The binder covered a surface of the Bacillaceae HTH gntR-type domain-containing protein made of β-strands and neighbouring helices, where isoleucines and tyrosines lay among charged side chains.

Target sequence: MEKDNLNRDQLYLYEEIMTGLMHYIKSNGLKEGDRIPTEKELGDLFKASRISIRRAIKELVDEGTLTIVRGKGTFVSAPRKEIHLLDLQGFTEGLTTENDTITKDIISIQKIKSNPDLDKIFNSRYKEYIELVRKVYRNDQALSVDYAYLPVDLYPGIEEKITPESSTFAIIHDEYAVKFKRVRKNLEFVYPDEELQTHLKVNNFNLLVLVDKVIYGEQDLPVHYSKYYLIAERVQLRLEHIINPE

Starting binder, a nanobody (VHH): EVQLVESGGGVVQPGGSLRLSCAASGFTFSRTGMYWYRQAAGIERELIASITATGGTDYVDSVKGRFTISRDNSENTMYLQMNSLRAEDTGLYYCAKRSSDSVRGGPGGLSKNAVWGQGTLVTVSS

Modelled complex:
């Protein structure tokens, strides 16, 4: 008999239900994309009111642990993708892990002429670049779009070697005489323009992390430039630096 | 010289269909992402669909499920199949590519850094 929908004990119980539901997910091996039991089934399982179950689910959805798909149920969400800012690997090359399916799509590869921004970055050393634009998916969800600028003089013919499956840094390492010595990354928080909204399937209110990266080679000369845009709510930025003891 | 030539526009009743074409030359079409824009009277051009060099497609919500973008790399041609047309779809339709003279990051995004065709008029009227 539950004519009184809310009392203090029932409100506090939703926090216990949240903890129990997270334990249920872990102990039953549920992964991203797996459906959790219905509200009715969870009410039976936790011996709790439907109001308490619904509130627990709502809180887990709000914090990104669960996702409701109308007409299909409630599902375990993917955790945020860790982006390791101090890794020297190319952005897309460092994303693949055992638990994630990373796929890439080449939006375009085209030769472009230099401009004031590229002249500033490359000290006016080069006249032409290959612009490589790629979209990166994690588990069939958009994660990022990256724009890479590769001086033609340093990487002749590289546009013929790039495929969706290839690693650009591996190609550079194996086939070109360019050594990477130092990387500078600047991070900004921006909102997407119409191109990014379309490619990332986001709206103008979704926050992006822009990583502006310059790679320097021998004699501290700039040899690679890229801008990549990450959907902020889907990533976690990580720095780990070993501090030498005294 | 880059050239983009749209065709296939015309007058159609609500609920009808049209197929637009964009013939491309002067660049490596098979490596180039392509875009459809439209412009109603008194309104800025709006991006409505895109197709990547490898065939991935994206659409804005207002046309998703009704319009289909495709490409034929052997004929250097992009298409837009428009079904279930509505009065609000009336406008000038343009194909576009990113300019080869610019880098990502200029003011105004793609719409200010694109190469455009001349446009083809679509009129949906009862």
């Amino acid at each position: 008999m539950e004519k009184d929908n809310l009392n203090r004990d029932q409100l506090y119980l939703y926090e216990e239900i949240m903890t129990g539901l997270m334990h249920y997910i872990k102990s039953n091996g549920l992964k991203e994309g797996d459906r959790i039991p219905t509200e009715k089934e969870l009410g039976d399982l936790f011996k709790a009111s439907r109001i308490s179950i619904r509130r627990a689910i709502k809180e887990l959805v709000d914090e990104g642990t669960l996702t409701i798909v109308r007409g299909k149920g409630t599902f375990v969400s993917a955790p945020r993708k860790e982006i390791h800012l101090l890794d020297l690997q190319g952005f897309t090359e460092g994303l693949t892990t055992e638990n994630d399916t990373i796929t890439k799509d080449i939006i375009s590869i085209q030769k472009i002429k230099s401009n004031p921004d590229l002249d500033k970055i490359f000290n006016s050393r080069y006249k032409e670049y290959i612009e490589l634009v790629r979209k990166v998916y994690r588990n069939d969800q958009a994660l990022s779009v990256d724009y890479a600028y590769l001086p033609v003089d340093l990487y002749p013919g590289i546009e013929e070697k790039i495929t969706p499956e290839s690693s650009t840094f591996a190609i550079i390492h194996d086939e070109y005489a360019v050594k990477f010595k130092r990387v500078r990354k600047n991070l900004e928080f921006v909102y997407p323009d119409e191109e990014l909204q379309t490619h990332l399937k986001v709206n103008n209110f979704n926050l992006l992390v822009l990583v502006d990266k310059v790679i320097y080679g021998e004699q501290d000369l700039p040899v690679h430039y890229s801008k990549y845009y990450l959907i902020a709510e889907r990533v976690q930025l990580r720095l780990e630096h070993i501090i030498n003891p005294e | 010289e880059v050239q983009l030539v749209e065709s296939g526009g015309g007058v159609v009743q609500p609920g009808g269909s049209l197929r637009l074409s964009c013939a491309a030359s002067g660049f490596t079409f098979s490596r180039t992402g392509m875009y459809w824009y439209r412009q109603a009277a008194g309104i800025e051009r709006e991006l409505i669909a895109s197709i990547t060099a490898t065939g991935g497609t994206d659409y804005v919500d207002s046309v998703k499920g009704r319009f289909t973008i495709s490409r034929d790399n052997s004929e250097n041609t992009m298409y837009l199949q428009m079904n279930s047309l509505r009065a609000e779809d009336t406008g000038l339709y343009y194909c576009a590519k990113r300019s080869s003279d610019s880098v990502r990051g200029g003011p105004g995004g793609l719409s200010k850094n694109a190469v455009w065709g001349q446009g083809t008029l679509v009129t949906v009227s009862s």

Residues were numbered sequentially along each chain, not by an antibody scheme. All structures and outcomes were computed predictions, and none was measured. Initially, the binder's CDR1 and CDR2 loops paired through backbone hydrogen bonds with target Ile106, Ile107 and Ile109, while its framework and CDR3 met the target helix bearing Glu194 and Glu195. Each candidate carried mutations made in the binder that was then the running best.

## Candidate 1: positions 98 and 104

The predicted verdict on p.Arg98Asn/p.Arg104Gln in CDR3 was far worse binding. Arg98 had formed salt bridges with target Glu131 and Glu195, and Arg104 with target Asp193 and Glu195. The variant could not be placed reliably. Removing positive charge from this acidic patch was a plausible cause, although the two mutations were not separated.

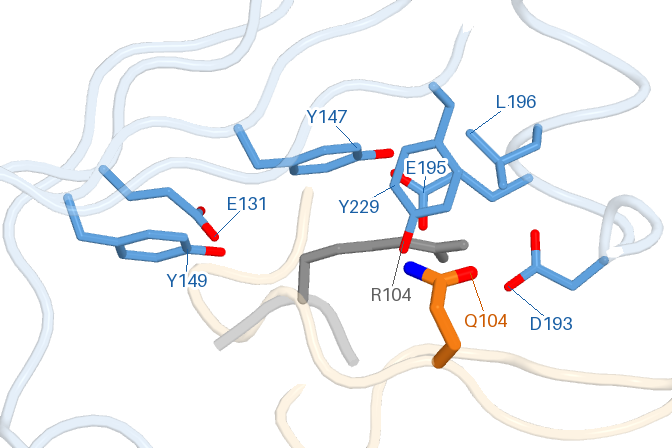
The p.Arg104Gln site, overlaid on the earlier pose near target Asp193 and Glu195, with the old side chain gray, the new orange and target residues blue. Throughout, dashed lines are the polar contacts of just the one model drawn; only those that persist from model to model count as bonds in the text.

## Candidate 2: position 50

With p.Ser50Gly in CDR2, predicted binding went up, and the mutation was kept. Ser50 had only grazed target Thr198 and His199, and glycine made no lasting contact. Binder Asp58, however, gained a hydrogen bond to His199, so removing the side chain may have let neighbouring residues settle better.

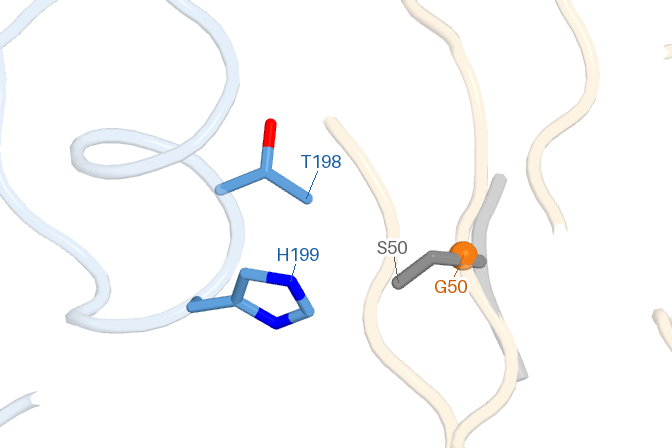
The p.Ser50Gly site beside target Thr198 and His199.

## Candidate 3: position 109

Binding was modelled for p.Gly109Leu in CDR3, which helped and was carried forward. Glycine had brushed target Asp193, whereas leucine rested against target Glu195, probably using the nonpolar stem of that side chain. Binder Asp101 and Gly106 gained contacts with target Lys113 and Tyr149 respectively, although binder Val103 lost its packing.

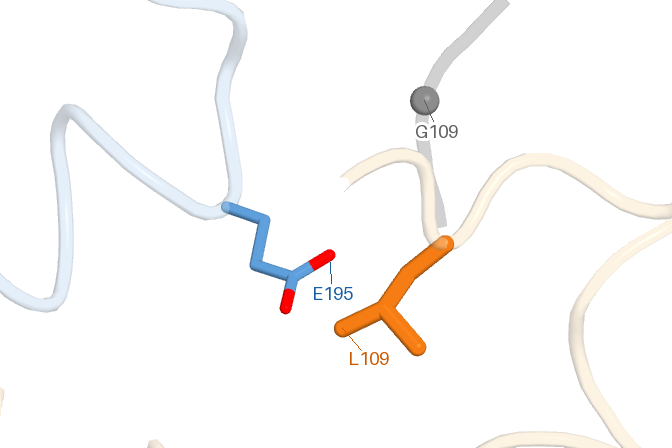
The p.Gly109Leu site and target Glu195, with the old binder overlaid on the new pose.

## Candidate 4: position 52

For p.Thr52Phe in CDR2, the computed verdict was steady binding, and the running best stood. Threonine had hydrogen-bonded to target Asp105. The ring gave up that bond but reached further, to target Ile106, Lys135 and His199. Broader packing may have balanced the lost polar contact.

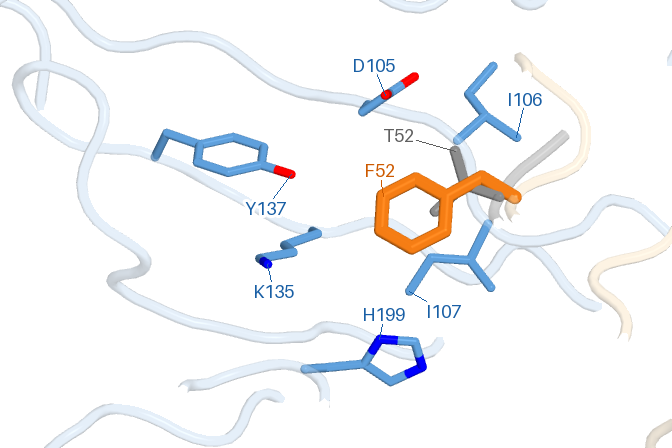
The p.Thr52Phe site among target Asp105, Ile107, Lys135 and His199.

## Candidate 5: positions 100 and 101

Predicted binding went down sharply with p.Ser100Asn/p.Asp101Ser in CDR3. Both original residues had held target Lys113, Ser100 through a backbone hydrogen bond and Asp101 through packing and a salt bridge. Asn100 retained only packing against target Ile112, and Ser101 scarcely reached target Asn115. Releasing Lys113 probably mattered, but neither mutation could be blamed alone.

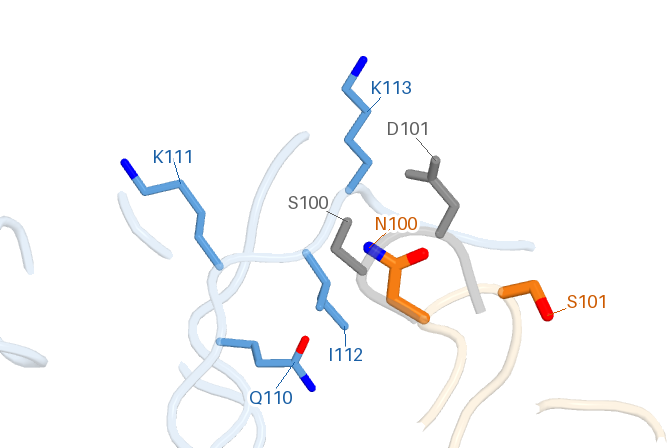
The p.Ser100Asn/p.Asp101Ser sites along target Gln110 to Lys113.

## Candidate 6: position 58

Evaluation of p.Asp58Gln in CDR2 showed that it greatly hurt predicted binding. Aspartate had formed salt bridges with target Lys135 and Lys201 and a hydrogen bond with target His199. Neutral glutamine merely lay against target Thr198, suggesting that this basic patch called for a negative charge.

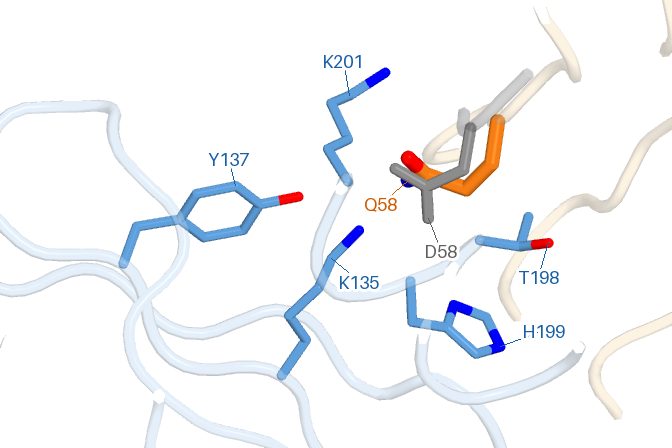
The p.Asp58Gln site with target Lys135, Thr198, His199 and Lys201.

## Candidate 7: position 59

The verdict on p.Tyr59Phe in CDR2 was essentially unchanged predicted binding, and it was not adopted. Tyrosine had made only glancing contact with target Thr198 and Lys201, and phenylalanine still skimmed Thr198. The hydroxyl apparently contributed little.

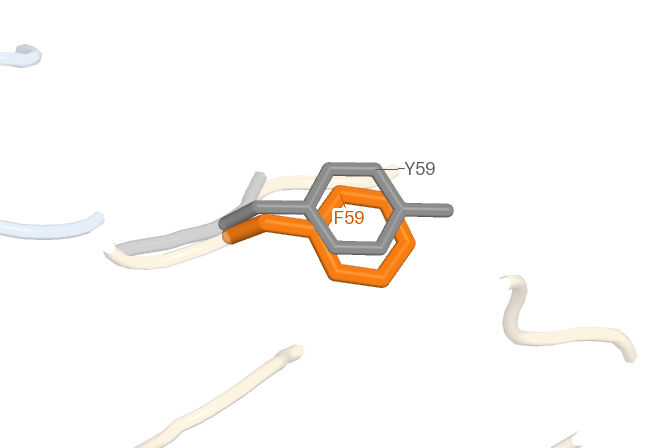
The p.Tyr59Phe site, with no target residue close enough to be drawn.

## Candidate 8: position 107

With p.Pro107His in CDR3, expected binding fell steeply. Proline had nestled against target Tyr147, Leu196 and Tyr229, whereas histidine lay against target Val190 instead. The compact, nonpolar proline ring probably suited that hydrophobic cluster better than a larger, polar one, and may also have shaped the loop.

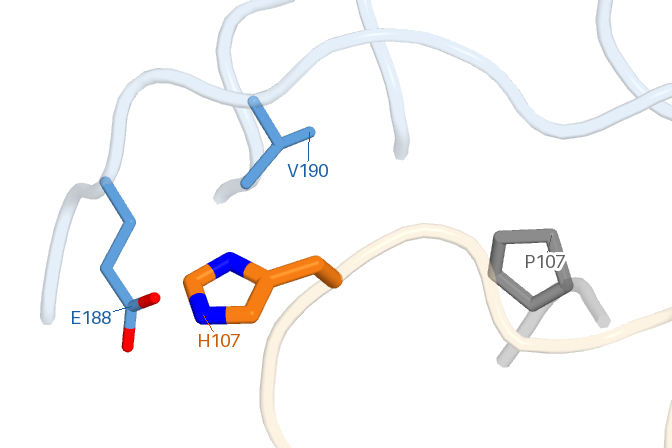
The p.Pro107His site near target Glu188 and Val190, with the old binder overlaid on the new pose.

## Candidate 9: position 58

Binding was computed for p.Asp58Ser in CDR2, which hurt it severely. Serine hydrogen-bonded to the backbone of target Thr198, but the links to target Lys135, Lys201 and His199 disappeared. As with glutamine, polarity seemed no substitute for charge.

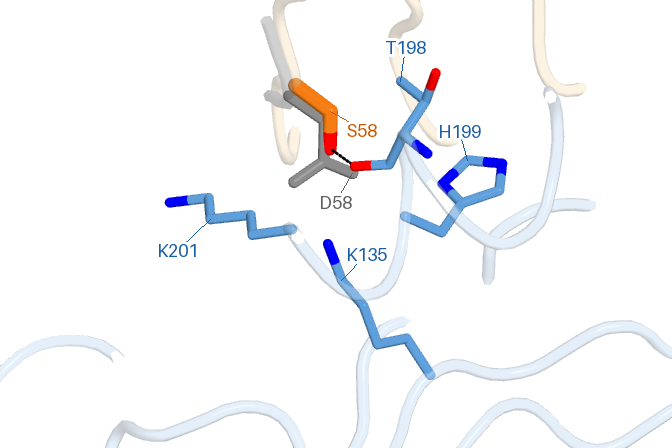
The p.Asp58Ser site with target Lys135, Thr198, His199 and Lys201.

## Candidate 10: position 31

For p.Arg31Tyr in CDR1, the predicted verdict was much worse binding. Tyrosine preserved the backbone pairing and packing with target Ile109 but lost the salt bridge to target Glu160. Hydrogen bonds to target Ser108, Lys113 and Glu194 also vanished elsewhere, so the cost may have reflected lost charge, a disruptive ring, or both.

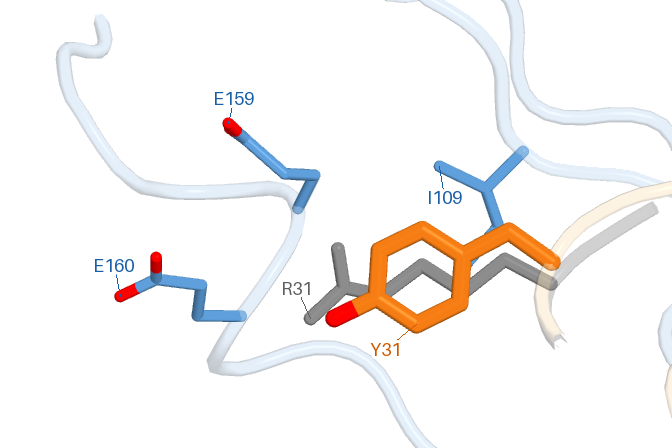
The p.Arg31Tyr site near target Ile109, Glu159 and Glu160.

## Candidate 11: positions 52 and 105

Predicted binding rose with p.Thr52Phe/p.Gly105Ser, in CDR2 and CDR3, and this candidate became the running best. Phe52 again traded a hydrogen bond to target Asp105 for wider packing. Where Gly105 had hardly engaged the target, Ser105 hydrogen-bonded to target Asp117 through both backbone and hydroxyl, and leaned on target Tyr149. Because Phe52 alone had been neutral, the gain probably depended on Ser105, by itself or together with the ring.

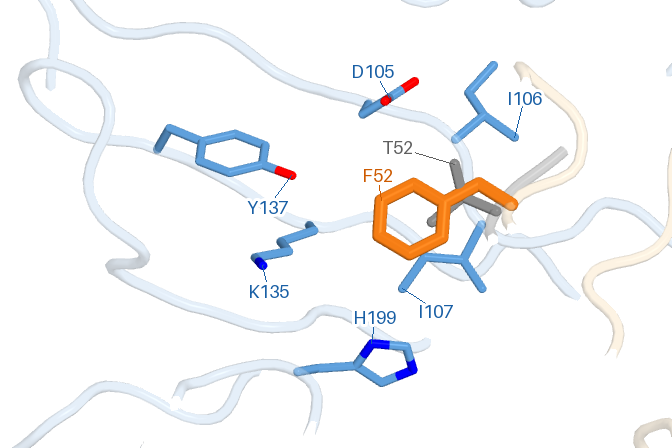
The p.Thr52Phe site with target Asp105, Ile107, Lys135 and His199.

## Candidate 12: position 32

Binding was modelled for p.Thr32Ala in CDR1, which neither helped nor hurt and was not retained. Both residues lightly touched target Ile107 and Ser108. Binder Gly33 lost its backbone hydrogen bond to Ser108 without evident cost.

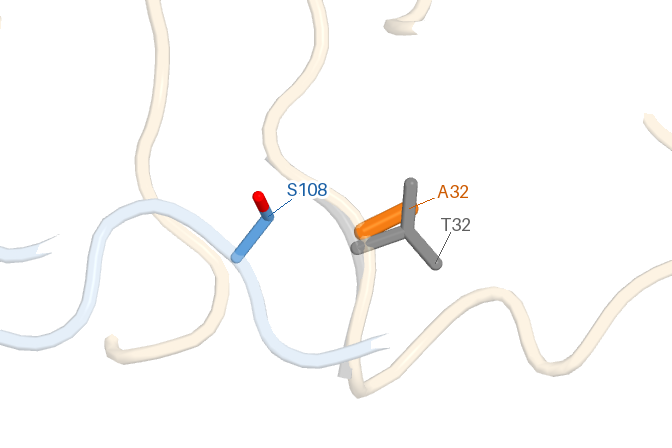
The p.Thr32Ala site beside target Ser108.

## Candidate 13: position 31

The computed verdict on p.Arg31Lys in CDR1 was steady binding, so arginine stayed. In the running best, Arg31 packed against target Ile109 but no longer bridged to target Glu160. Lysine kept the backbone pairing, lost the packing and restored the bridge. Set beside tyrosine, this suggested that a flexible, basic side chain suited the position, although the bridge itself was dispensable.

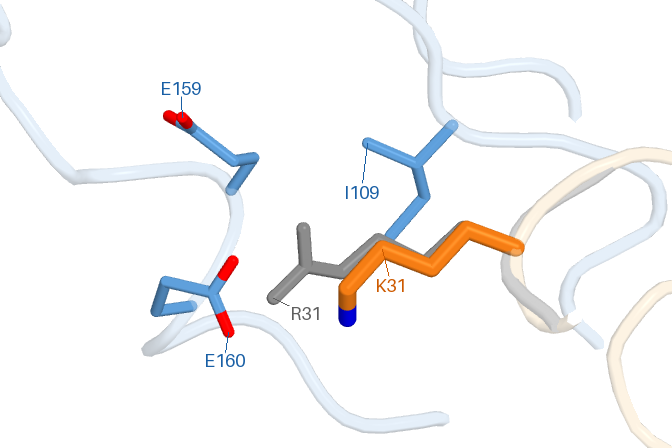
The p.Arg31Lys site near target Ile109, Glu159 and Glu160.

## Candidate 14: position 100

With p.Ser100Thr in CDR3, predicted binding went down. Threonine still lay against target Ile112, but its backbone bonded to target Asn115 instead of Lys113, and binder Lys97 and Arg98 lost hydrogen bonds to target Gln110. The branched side chain may have disturbed the loop's alignment with the strand.

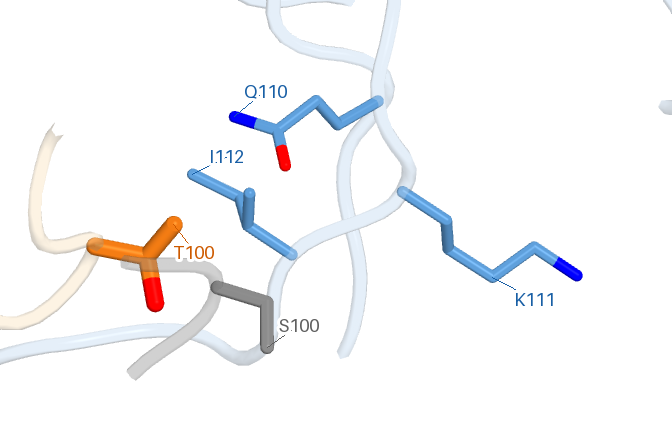
The p.Ser100Thr site along target Gln110, Lys111 and Ile112.

## Candidate 15: position 101

On evaluation, p.Asp101Tyr in CDR3 hurt predicted binding. Aspartate had rested against target Lys113, whereas tyrosine only brushed target Asn115. The binder shifted, and its Ser100 and Ser105 lost backbone hydrogen bonds to target Lys113 and Asp117 respectively. A small acidic residue probably fitted beside the lysine better than a bulky ring.

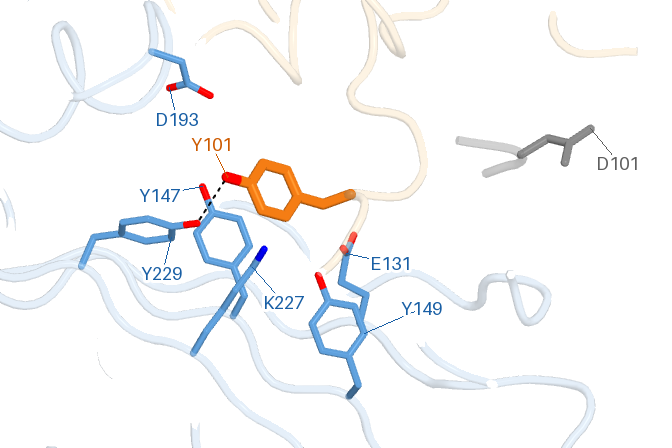
The p.Asp101Tyr site with target Glu131, Tyr147, Tyr149 and Tyr229, the old binder overlaid on the new pose.

## Candidate 16: position 58

For p.Asp58Phe in CDR2, the predicted verdict was far worse binding. No reliable pose emerged, so the new contacts could not be read. Phenylalanine could not supply aspartate's salt bridges to target Lys135 and Lys201, consistent with the need for charge inferred from glutamine and serine.

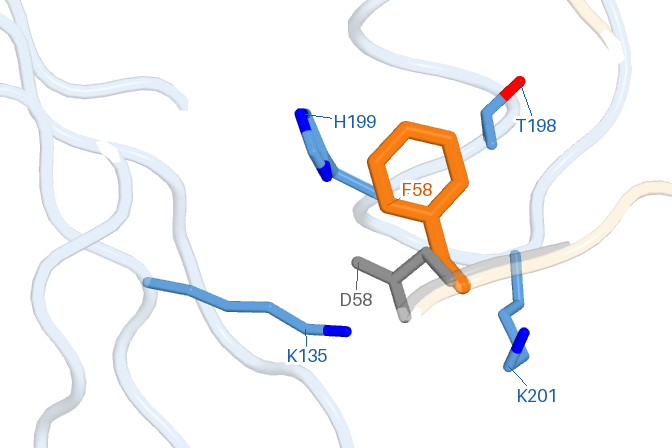
The p.Asp58Phe variant overlaid on the earlier pose, near target Lys135, His199 and Lys201.

## Candidate 17: positions 52 and 98

Expected binding dropped sharply with p.Phe52Thr/p.Arg98Pro, in CDR2 and CDR3. Thr52 recovered its hydrogen bond to target Asp105 but packed less widely. Proline, lacking both charge and a backbone amide hydrogen, lost Arg98's salt bridges to target Glu131 and Glu195, its backbone bond to target Gln110 and its packing against target Tyr147. Pro98 was the likelier cause, since the two residues at position 52 had earlier performed alike, but it was never tested alone.

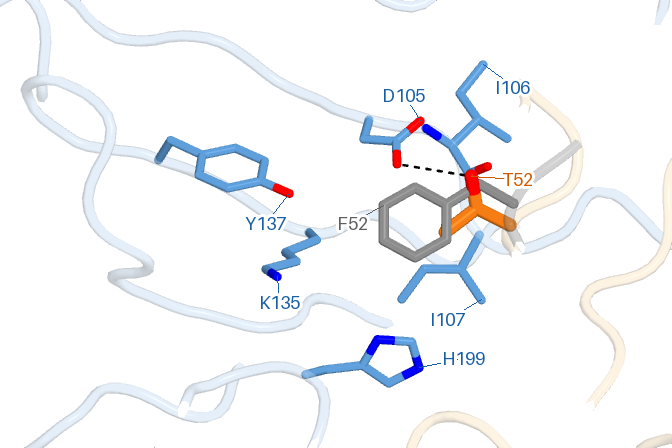
The p.Phe52Thr site among target Asp105, Ile107, Lys135 and His199.

## The final design and the target's preferences

The best design overall was candidate 11, which carried p.Ser50Gly/p.Thr52Phe/p.Gly105Ser/p.Gly109Leu. It was predicted to bind far better than the starting nanobody, with a confidently modelled interface.

Final sequence: EVQLVESGGGVVQPGGSLRLSCAASGFTFSRTGMYWYRQAAGIERELIAGIFATGGTDYVDSVKGRFTISRDNSENTMYLQMNSLRAEDTGLYYCAKRSSDSVRSGPGLLSKNAVWGQGTLVTVSS

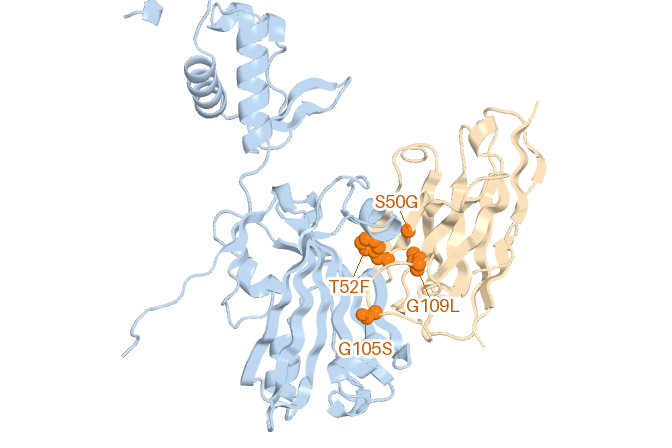
The whole final complex, with the target pale blue, the binder pale orange and side chains that differ from the start shown as orange spheres.

The predictions favoured a binder that paired its backbone with the target strand, through positions 31, 33, 53 and 100, and matched the charges around it. The clearest preference was for aspartate at binder position 58, facing target Lys135, His199 and Lys201. Arginine or lysine served at position 31. Binder Arg98 appeared to suit target Glu131 and Glu195, although that evidence came only from paired mutations.

In CDR3, the predictions favoured serine at 100 and aspartate at 101 beside target Lys113, proline at 107 against the target's hydrophobic cluster, and leucine at 109 against target Glu195. A small hydrogen-bond donor at 105, facing target Asp117, was favoured in company with binder Phe52, and glycine was preferred to serine at 50. Binder positions 32 and 59 tolerated the modest changes tried. The changes to avoid were neutral residues at 58, loss of the CDR3 arginines facing the acidic patch, branching at 100, and aromatic rings at 31, 101 or 107.